The starting nanobody covered a largely hydrophobic surface of the CRISPR-associated endoribonuclease Cas2 from Endozoicomonadaceae, formed by β-strands and an adjoining helix and loop. All structures and binding outcomes described here were computed, and none was measured.

Target sequence: MGTRDEMLAAYDVTNNKNRNKLVDQLKDLGLVPIQKSVMWGYLSKAEQSAVMRIYEELLEKTDRAFLIRANLTKQLNKFAGTVPTDIKEPQAYDIL

Starting binder sequence: EVQLVESGGGLVQAGGSLRLSCVASGISVENHPFAWYRQPPGNERDWVATIIGDNTFYADSVKGRFTVSRDNAKNTLYLQMNSLEPEDTATYYCWDIENHIWGQGTLVTVSS

Co-folded model of the target and the binder:
Amino acid sequence: MGTRDEMLAAYDVTNNKNRNKLVDQLKDLGLVPIQKSVMWGYLSKAEQSAVMRIYEELLEKTDRAFLIRANLTKQLNKFAGTVPTDIKEPQAYDIL
Amino acid sequence: EVQLVESGGGLVQAGGSLRLSCVASGISVENHPFAWYRQPPGNERDWVATIIGDNTFYADSVKGRFTVSRDNAKNTLYLQMNSLEPEDTATYYCWDIENHIWGQGTLVTVSS
């Protein structure tokens, strides 16, 4: 069992059926959604290769996606947008 | 060796509340990423919630009703479930996102 790397997966997939299938397969590998079209988690080298094969299988010519190493767990003070409703621009400074 | 042990499941009436616990050993819950999943009877496992540091993420089906939290002193994760519906009936699992370790699960049954 190899070590797992912290990874961030992002995609722009137009076809709804393909996008839903992509999301399900990425979840099966251990990624979790963190925002629209962005999933994150820890993947072994074999699981990283599996993500790339899933991308190759499901993306159409106008789609795109990537998979990169992430350092999200060391950047927890760089998160924003915790609004619980569909309101908009903050009027005041957020202090983190 | 990392181990996760869920507890707190049971039978509850619709509209009720329940708090699940996941006690971790072999790893600290502080700043370590975890998720809650559930498996309804006869169905596939579904993602419920994730906690990464102070940031939490929820499936649309539970947003506003469920809250994930942790107690670092007890090395325990919690899932507070409010306004329970029969569709919430499932075995609930905590999941170590980094090590891909599952707990044993705890059954929640929500009756009408």

Numbering is sequential along each chain and follows no antibody scheme. The binder's CDR1 and framework met target Trp40, Val32 and Pro33. CDR2 extended from this patch to target Ile34, Leu72 and Phe79, and CDR3 to target Tyr42 and Arg4. Each step mutated the running best, initially the starting binder.

## Step 1: N55G and I97L

Binder Asn55 in CDR2 lay against target Phe79, and binder Ile97 in CDR3 against target Val32 and Trp40. With N55G and I97L, the binder was predicted to hold the target less firmly. No reliable pose emerged, so contacts could not explain the loss, and neither mutation was kept.

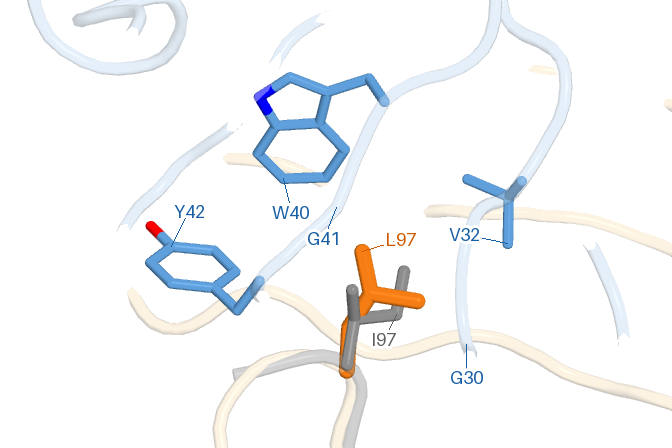
I97L is shown with the old side chain in gray, the new one in orange, and target residues including Val32 and Trp40 in blue. Throughout, dashed lines are the polar contacts of just the one model drawn; the description keeps to bonds found in a majority of the models.

## Step 2: D54Y and E98R

Binder Asp54 in CDR2 had no stable partner, while binder Glu98 in CDR3 rested on target Tyr42. Once edited by D54Y and E98R, the binder was expected to bind more strongly, and it became the running best.

In a shifted pose, binder Tyr54 met target Ile87 and formed a backbone-to-backbone hydrogen bond with target Thr85. Binder Arg98 stayed on target Tyr42 and added a hydrogen bond to it. Binder Ile51, Asn55 and Thr56 also gained contacts with target Thr85, Thr82 and Val83, respectively. Engaging this target loop probably helped, although neither mutation could be credited alone.

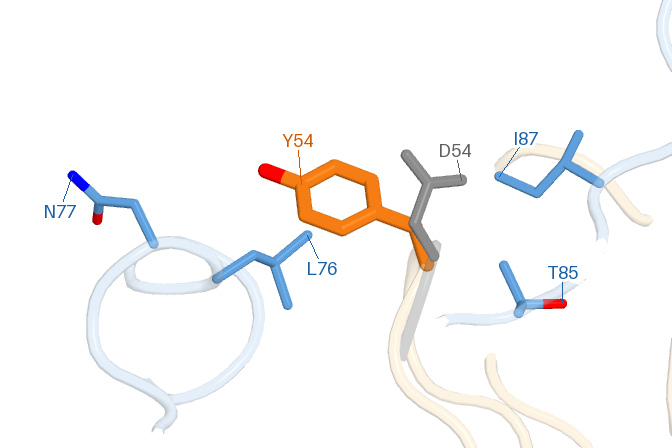
D54Y is shown near target Leu76, Thr85 and Ile87, with the old binder laid onto the new pose.

## Step 3: I52Y and N55V

In CDR2, binder Ile52 touched target Trp40, and binder Asn55 lay on target Phe79 while hydrogen-bonding to Thr82. For the I52Y and N55V variant, predicted binding strength shrank sharply, and the pair was dropped.

The tyrosine reached target Trp40 and Thr73 and the valine met Leu76, but the pose moved and binder Tyr54 lost its backbone bond to target Thr85. Valine cannot make asparagine's side-chain hydrogen bonds, and the bulkier tyrosine may have displaced CDR2.

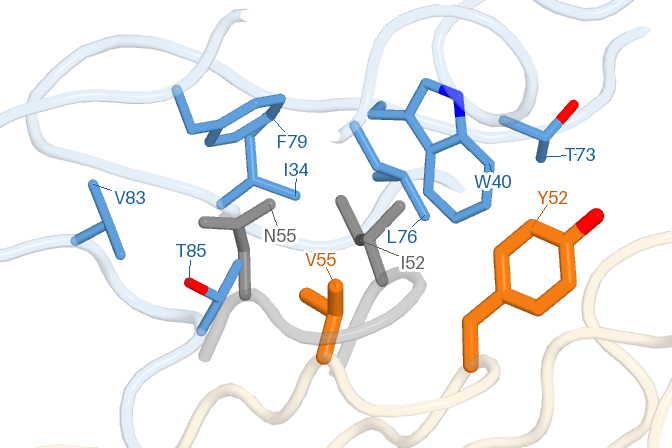
I52Y and N55V are shown with target Trp40, Thr73, Leu76 and Phe79.

## Step 4: Y54F and F57L

Binder Tyr54 engaged target Thr85 and Ile87, while binder Phe57, also in CDR2, sat among target Ile34, Phe79 and Thr82. Judged against the running best, the Y54F and F57L variant's modelled hold was far looser. It could not be placed reliably and was set aside. Losing the ring at binder position 57 was a plausible cause, but could not be separated from losing the tyrosine hydroxyl.

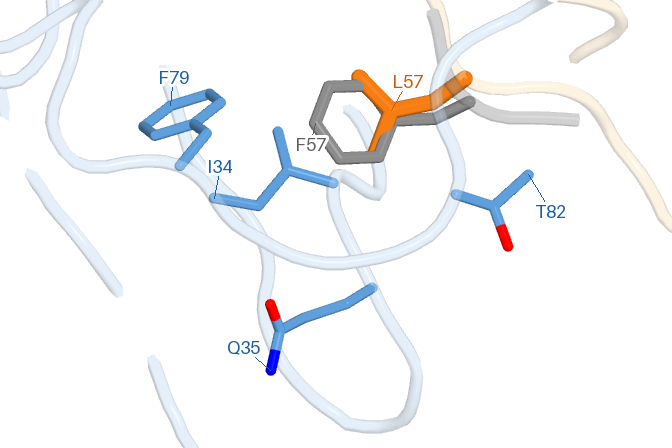
F57L is shown beside target Ile34, Gln35, Phe79 and Thr82.

## Step 5: I97V and R98E

I97V shortened the CDR3 side chain on target Val32 and Trp40, and R98E replaced the arginine bonded to target Tyr42. The predicted call for the pair was worse, and the running best stood.

Binder Val97 kept only target Trp40, and binder Glu98 touched target Tyr42 without a hydrogen bond. The pose shifted, bringing binder Ile52 to target Thr73 but breaking CDR2 hydrogen bonds to target Val83 and Thr85. This partial reversal of step 2 suggested that the arginine helped to set the pose, though the valine may also have mattered.

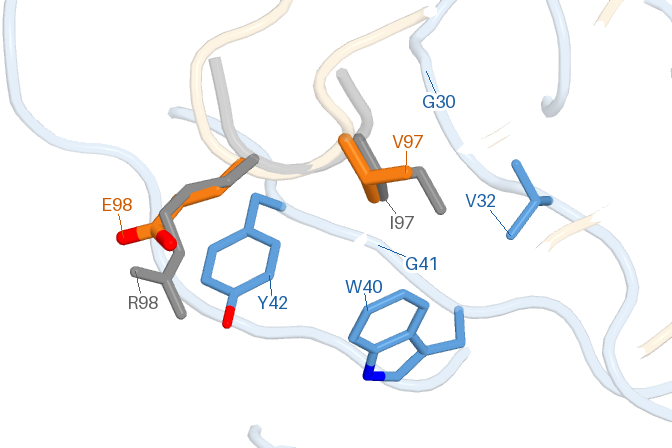
I97V and R98E are shown with target Val32, Trp40 and Tyr42.

## Step 6: I97Y

Binder Ile97, seated against target Val32 and Trp40, was next mutated alone. With I97Y, the binder was predicted to hold the target much less firmly, and isoleucine was retained. No dependable structure resulted, but a reasonable inference was that this site on the target's strands lacked room for an aromatic ring.

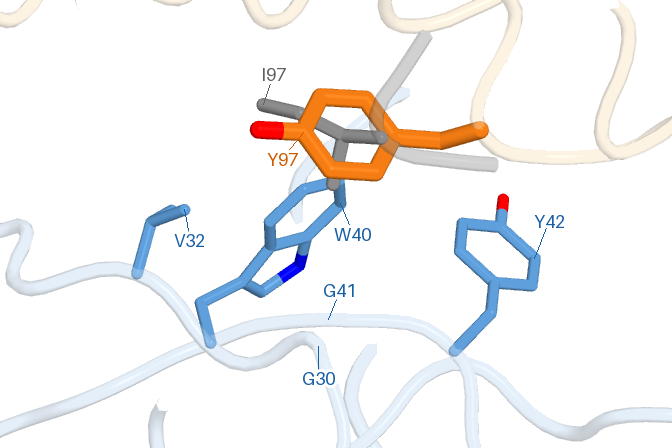
I97Y is shown among target Gly30, Val32, Trp40, Gly41 and Tyr42.

## Step 7: F57W and R98I

Binder Phe57 contacted target Ile34, Phe79 and Thr82, and binder Arg98 hydrogen-bonded to target Tyr42. Edited by F57W and R98I, the binder was expected to bind far less strongly, and both were discarded.

The tryptophan kept target Ile34 and Phe79 and bonded to the Ile34 backbone, while the isoleucine made only nonpolar contact with Tyr42. The binder shifted, losing contacts with target Val32 and Thr85. The new hydrogen bond apparently did not offset these losses.

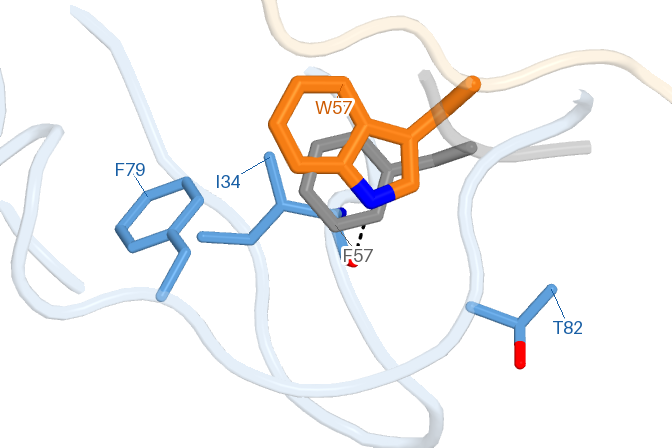
F57W is shown with target Ile34, Phe79 and Thr82.

## Step 8: Y54L and F57L

Leucine replaced both binder Tyr54, on target Thr85 and Ile87, and binder Phe57, on target Ile34, Phe79 and Thr82. For this variant, computed binding strength fell steeply, and the running best was unchanged.

In the altered pose, binder Leu54 only grazed target Pro84 and Thr85, and binder Leu57 retained just target Ile34. The smaller side chains probably could not cover the loop as the rings had. F57L also featured in the large loss of step 4, but was never tested alone.

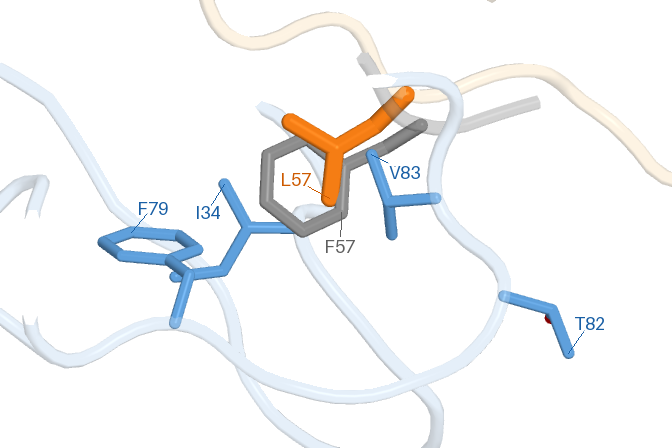
F57L is shown near target Ile34, Phe79, Thr82 and Val83.

## Step 9: E30K

E30K reversed the charge of binder Glu30, a CDR1 residue with no persistent target contact. Judged against the running best, the variant's predicted hold was firmer, and the mutation was carried forward.

The lysine just brushed target Glu89. Elsewhere, binder Ala73 gained target Pro90, and binder Ile51 left target Thr85. With so little direct contact, the likely benefit was electrostatic, since a positive charge had replaced a negative one near an acidic stretch of the target loop.

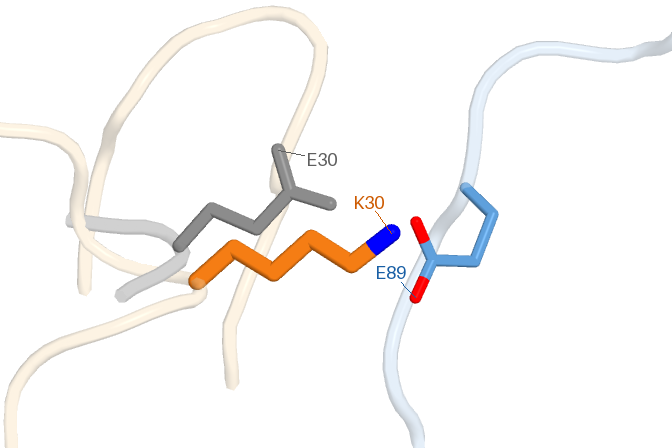
E30K is shown with target Glu89.

## Step 10: T56P and F57Y

Binder Thr56 in CDR2 hydrogen-bonded to the backbone of target Val83 and touched Thr85, while binder Phe57 lay on target Ile34, Phe79 and Thr82. For T56P with F57Y, the computed call was far worse, and neither was adopted.

The complex had no well-defined pose. Proline lacks both a backbone amide hydrogen and threonine's hydroxyl, so it may have broken the pairing with the loop. The tyrosine hydroxyl may also have suited its mostly nonpolar site poorly.

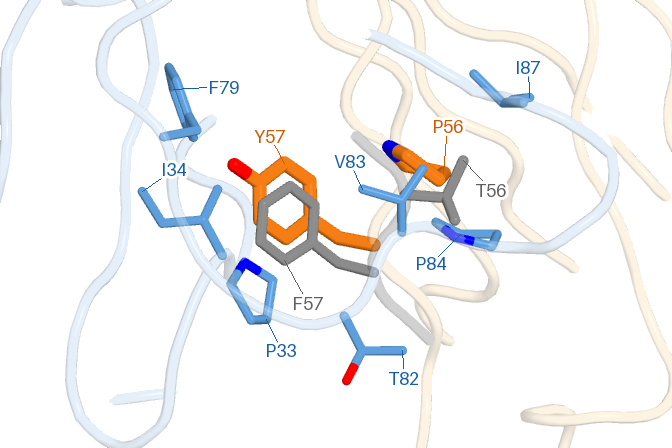
T56P and F57Y are shown with target Ile34, Phe79, Thr82 and Val83.

## Step 11: Y58I

Binder Tyr58, at the end of CDR2, leaned on target Val83. With Y58I, the binder was predicted to hold the target about as firmly, and tyrosine was kept. The isoleucine found no lasting partner, while binder Ser69 gained contact with target Asp86. Either the ring contributed little, or the new framework contact made up for it.

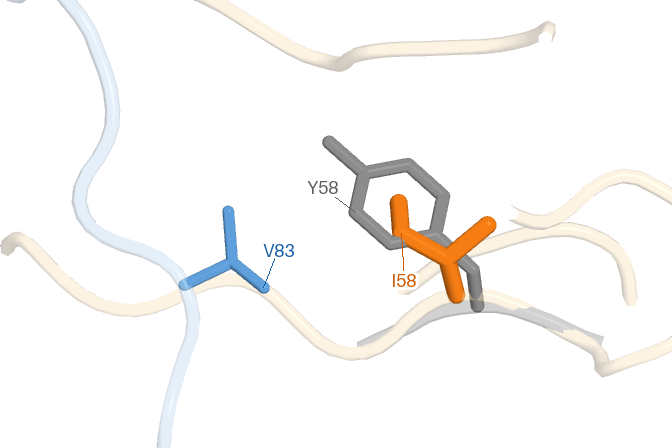
Y58I is shown beside target Val83.

## Step 12: I51N and W95F

Binder Ile51 in CDR2 only skimmed target Thr85 and Ile87, and binder Trp95 in CDR3 rested on target Gly30. After I51N and W95F, the binder was expected to bind more strongly, and both entered the running best.

The asparagine hydrogen-bonded to target Thr85, and the phenylalanine reached Val32 as well as Gly30. Binder Tyr37 and Arg45 engaged target Lys27, and binder Thr50 bonded to the backbone of target Pro33, although binder Trp47 and Thr56 gave up some contacts. A polar partner for the threonine, a smaller ring allowing closer approach, or both could have accounted for the gain.

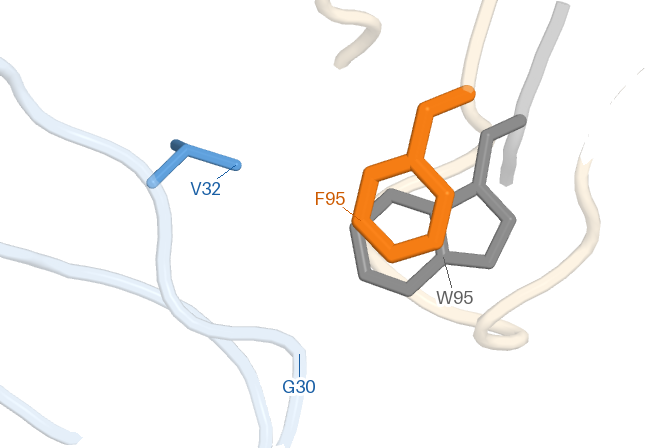
W95F is shown with target Gly30 and Val32.

## Step 13: G53V and I97V

Binder Gly53 in CDR2 lay at the edge of contact with target Leu76, Thr85 and Ile87, and binder Ile97 sat on target Val32 and Trp40. For the G53V and I97V variant, predicted binding strength grew, making it the running best.

The backbone of binder Val53 bonded to target Thr85, and binder Val97 fitted against target Val32, Trp40 and Gly41. Binder Pro33, Ala35 and Thr50 gained target Thr73, Val32 and Ile34, respectively. Replacing glycine may have stiffened CDR2 in a useful shape. Because I97V had accompanied a loss in step 5, its own contribution remained uncertain.

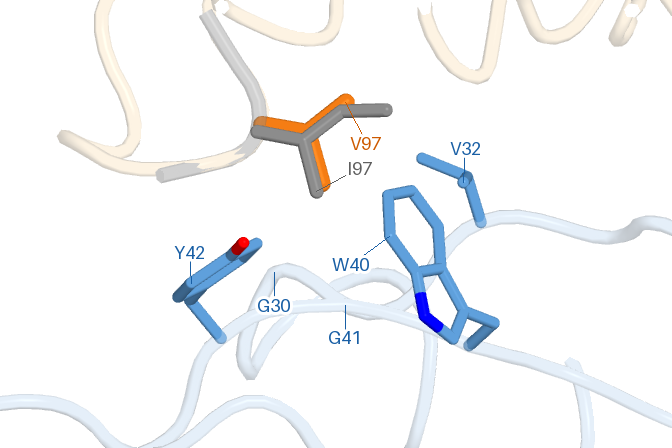
I97V is shown against target Val32, Trp40 and Gly41.

## Step 14: P33V and T56M

Binder Pro33 in CDR1 touched target Trp40 and Thr73, and binder Thr56 hydrogen-bonded to target Val83 and Thr85. Relative to the running best, the P33V and T56M variant's modelled hold was much looser, and it was not retained.

The valine met target Trp40 and Tyr42, while the methionine scarcely reached Val83 and Pro84. As the pose moved, binder Asn51, Val53 and Tyr54 all lost their hydrogen bonds to target Thr85. Disruption of this network, by either mutation, probably explained the drop.

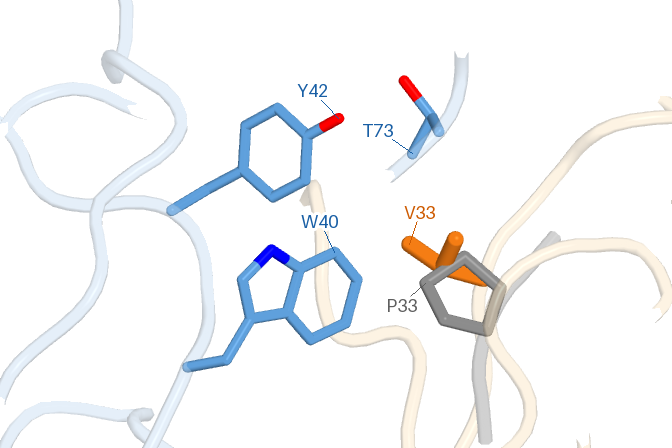
P33V is shown with target Trp40, Tyr42 and Thr73.

## Step 15: K30T and I52R

Binder Lys30 by now formed a salt bridge with target Glu89, and binder Ile52 nestled among target Trp40, Leu72 and Thr73. For K30T with I52R, the predicted call was far worse, and both were rejected. No trustworthy pose was obtained. Removing the salt bridge and placing a long, charged side chain in a largely hydrophobic site were both plausible costs.

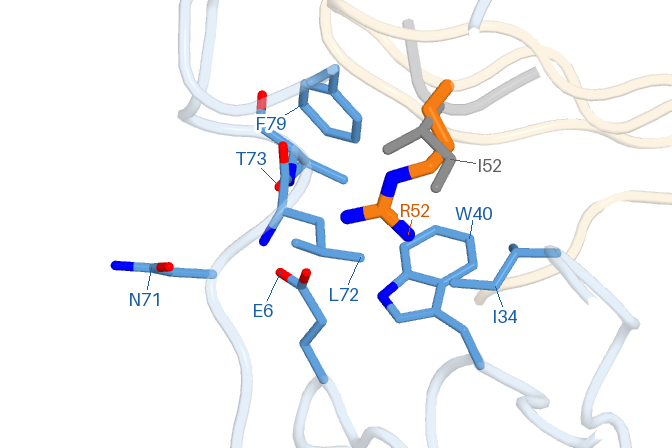
I52R is shown near target Trp40, Leu72 and Thr73, with the variant laid onto the earlier design's pose.

## Step 16: Y54D and F95W

Binder Tyr54 lay against target Leu76 and Ile87 and paired with the Thr85 backbone, while binder Phe95 covered target Gly30 and Val32. With the reversions Y54D and F95W, the binder was predicted to hold the target less firmly, so the running best stood.

The aspartate preserved the backbone bond and the contact with target Leu76 but lost Ile87. The tryptophan lost target Val32, and binder Tyr37 parted from target Lys27. Reduced nonpolar contact at one or both sites was the likely cause.

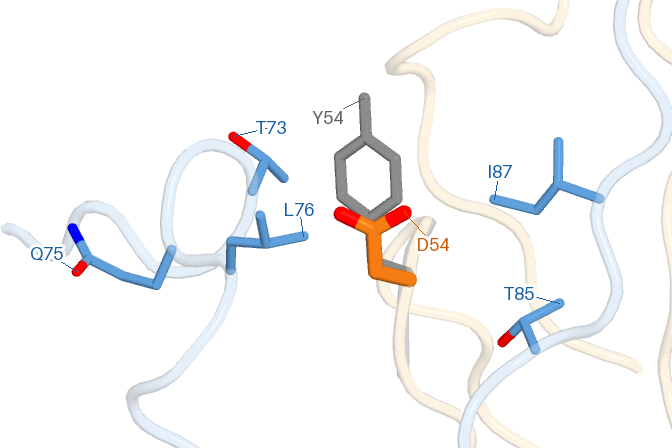
Y54D is shown with target Leu76, Thr85 and Ile87.

## Step 17: T50I and N55S

Binder Thr50 in CDR2 touched target Val32, Ile34 and Trp40 and bonded to the backbone of target Pro33. Binder Asn55 lay on target Phe79 and bonded to Thr82 and Thr85. Carrying T50I and N55S, the binder was expected to bind much less strongly, and the pair was dropped.

It took a different pose, with the isoleucine on target Ala46 and Glu47 and the serine bonded to target Gln25. The missing hydroxyl at binder position 50, or the shorter reach at 55, may have undermined the original fit.

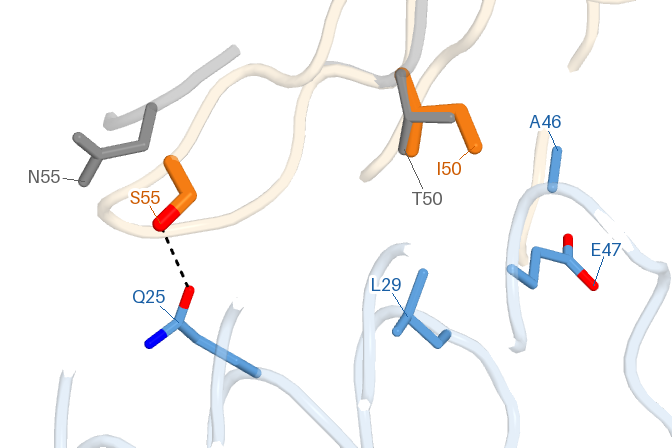
T50I and N55S are shown with target Gln25, Ala46 and Glu47, with the old binder laid onto the new pose.

## Step 18: T56P and Y58R

Binder Thr56 paired with the backbone of target Val83 and bonded to Thr85, and binder Tyr58 also touched target Val83. For the T56P and Y58R variant, computed binding strength shrank greatly, and neither was kept.

The proline moved to target Leu96, and the arginine made only glancing contact with target Asp86. The shift also cost the salt bridge to target Glu89 and the bond from binder Asn51 to target Thr85. Since position 58 had tolerated isoleucine, proline was the likelier cause, although it was not isolated.

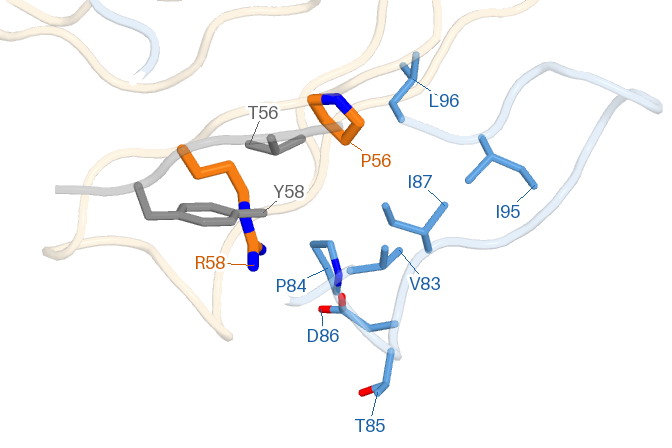
T56P and Y58R are shown with target Val83, Thr85, Asp86 and Leu96.

## Step 19: F57Y and F95S

Binder Phe57 sat among target Ile34, Phe79 and Thr82, and binder Phe95 on target Gly30 and Val32. Judged against the running best, the F57Y and F95S variant's predicted hold was far looser, and it was set aside. Its placement was too uncertain to reveal contacts, but both mutations added polarity at mostly nonpolar sites, which may have been costly.

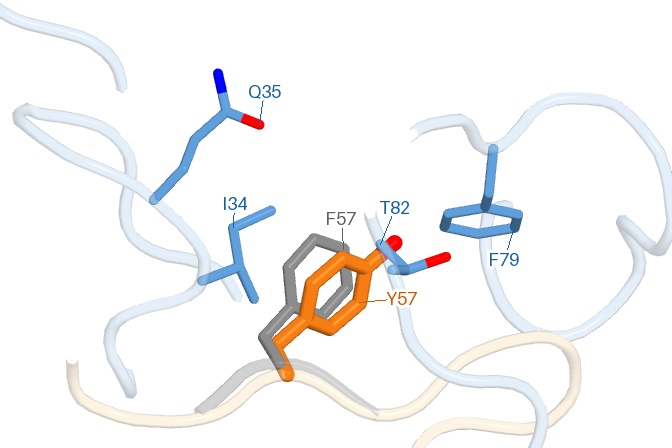
F57Y is shown near target Ile34, Phe79 and Thr82, with the variant laid onto the earlier design's pose.

## The resulting design and the target's preferences

The best design overall came from step 13 and carried E30K, I51N, G53V, D54Y, W95F, I97V and E98R. It was predicted to bind far better than the starting binder, with a confidently modelled interface.

Final binder sequence: EVQLVESGGGLVQAGGSLRLSCVASGISVKNHPFAWYRQPPGNERDWVATNIVYNTFYADSVKGRFTVSRDNAKNTLYLQMNSLEPEDTATYYCFDVRNHIWGQGTLVTVSS

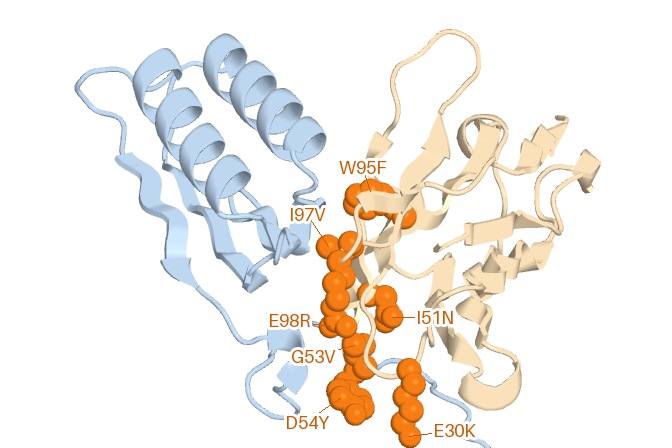
The final complex is shown with the target in pale blue, the binder in pale orange, and side chains that differ from the start as orange spheres.

The predictions favored a binder that covered the hydrophobic patch around target Val32, Ile34 and Trp40 while hydrogen-bonding along the target loop from Thr82 to Glu89. On the patch, they favored compact binder residues (Pro33, Thr50, Ile52, and valine or isoleucine at 97), flanked by phenylalanines at 57 and 95. At its edge, binder Arg98 and His100 supplied hydrogen bonds to target Tyr42, with the histidine also reaching target Arg4.

Along the loop, the favored binder had small polar side chains at 51, 55 and 56, valine at 53 and tyrosine at 54, forming a network centered on target Thr85. Binder framework residues Arg70 and Asn72 extended the backbone pairing to target Asp86 and Lys88, and a positive charge at binder position 30 complemented target Glu89. Binder position 58 tolerated the loss of its ring.

The predictions directly disfavored tyrosine at binder position 97. On the less certain evidence of paired mutations, they also argued against proline or methionine at 56, bulky or charged residues at 52, leucine, tyrosine or tryptophan at 57, and replacing the hydrogen-bonding side chains at 50 and 55. Above all, they favored designs that kept CDR2 bonded to the target loop around Thr85.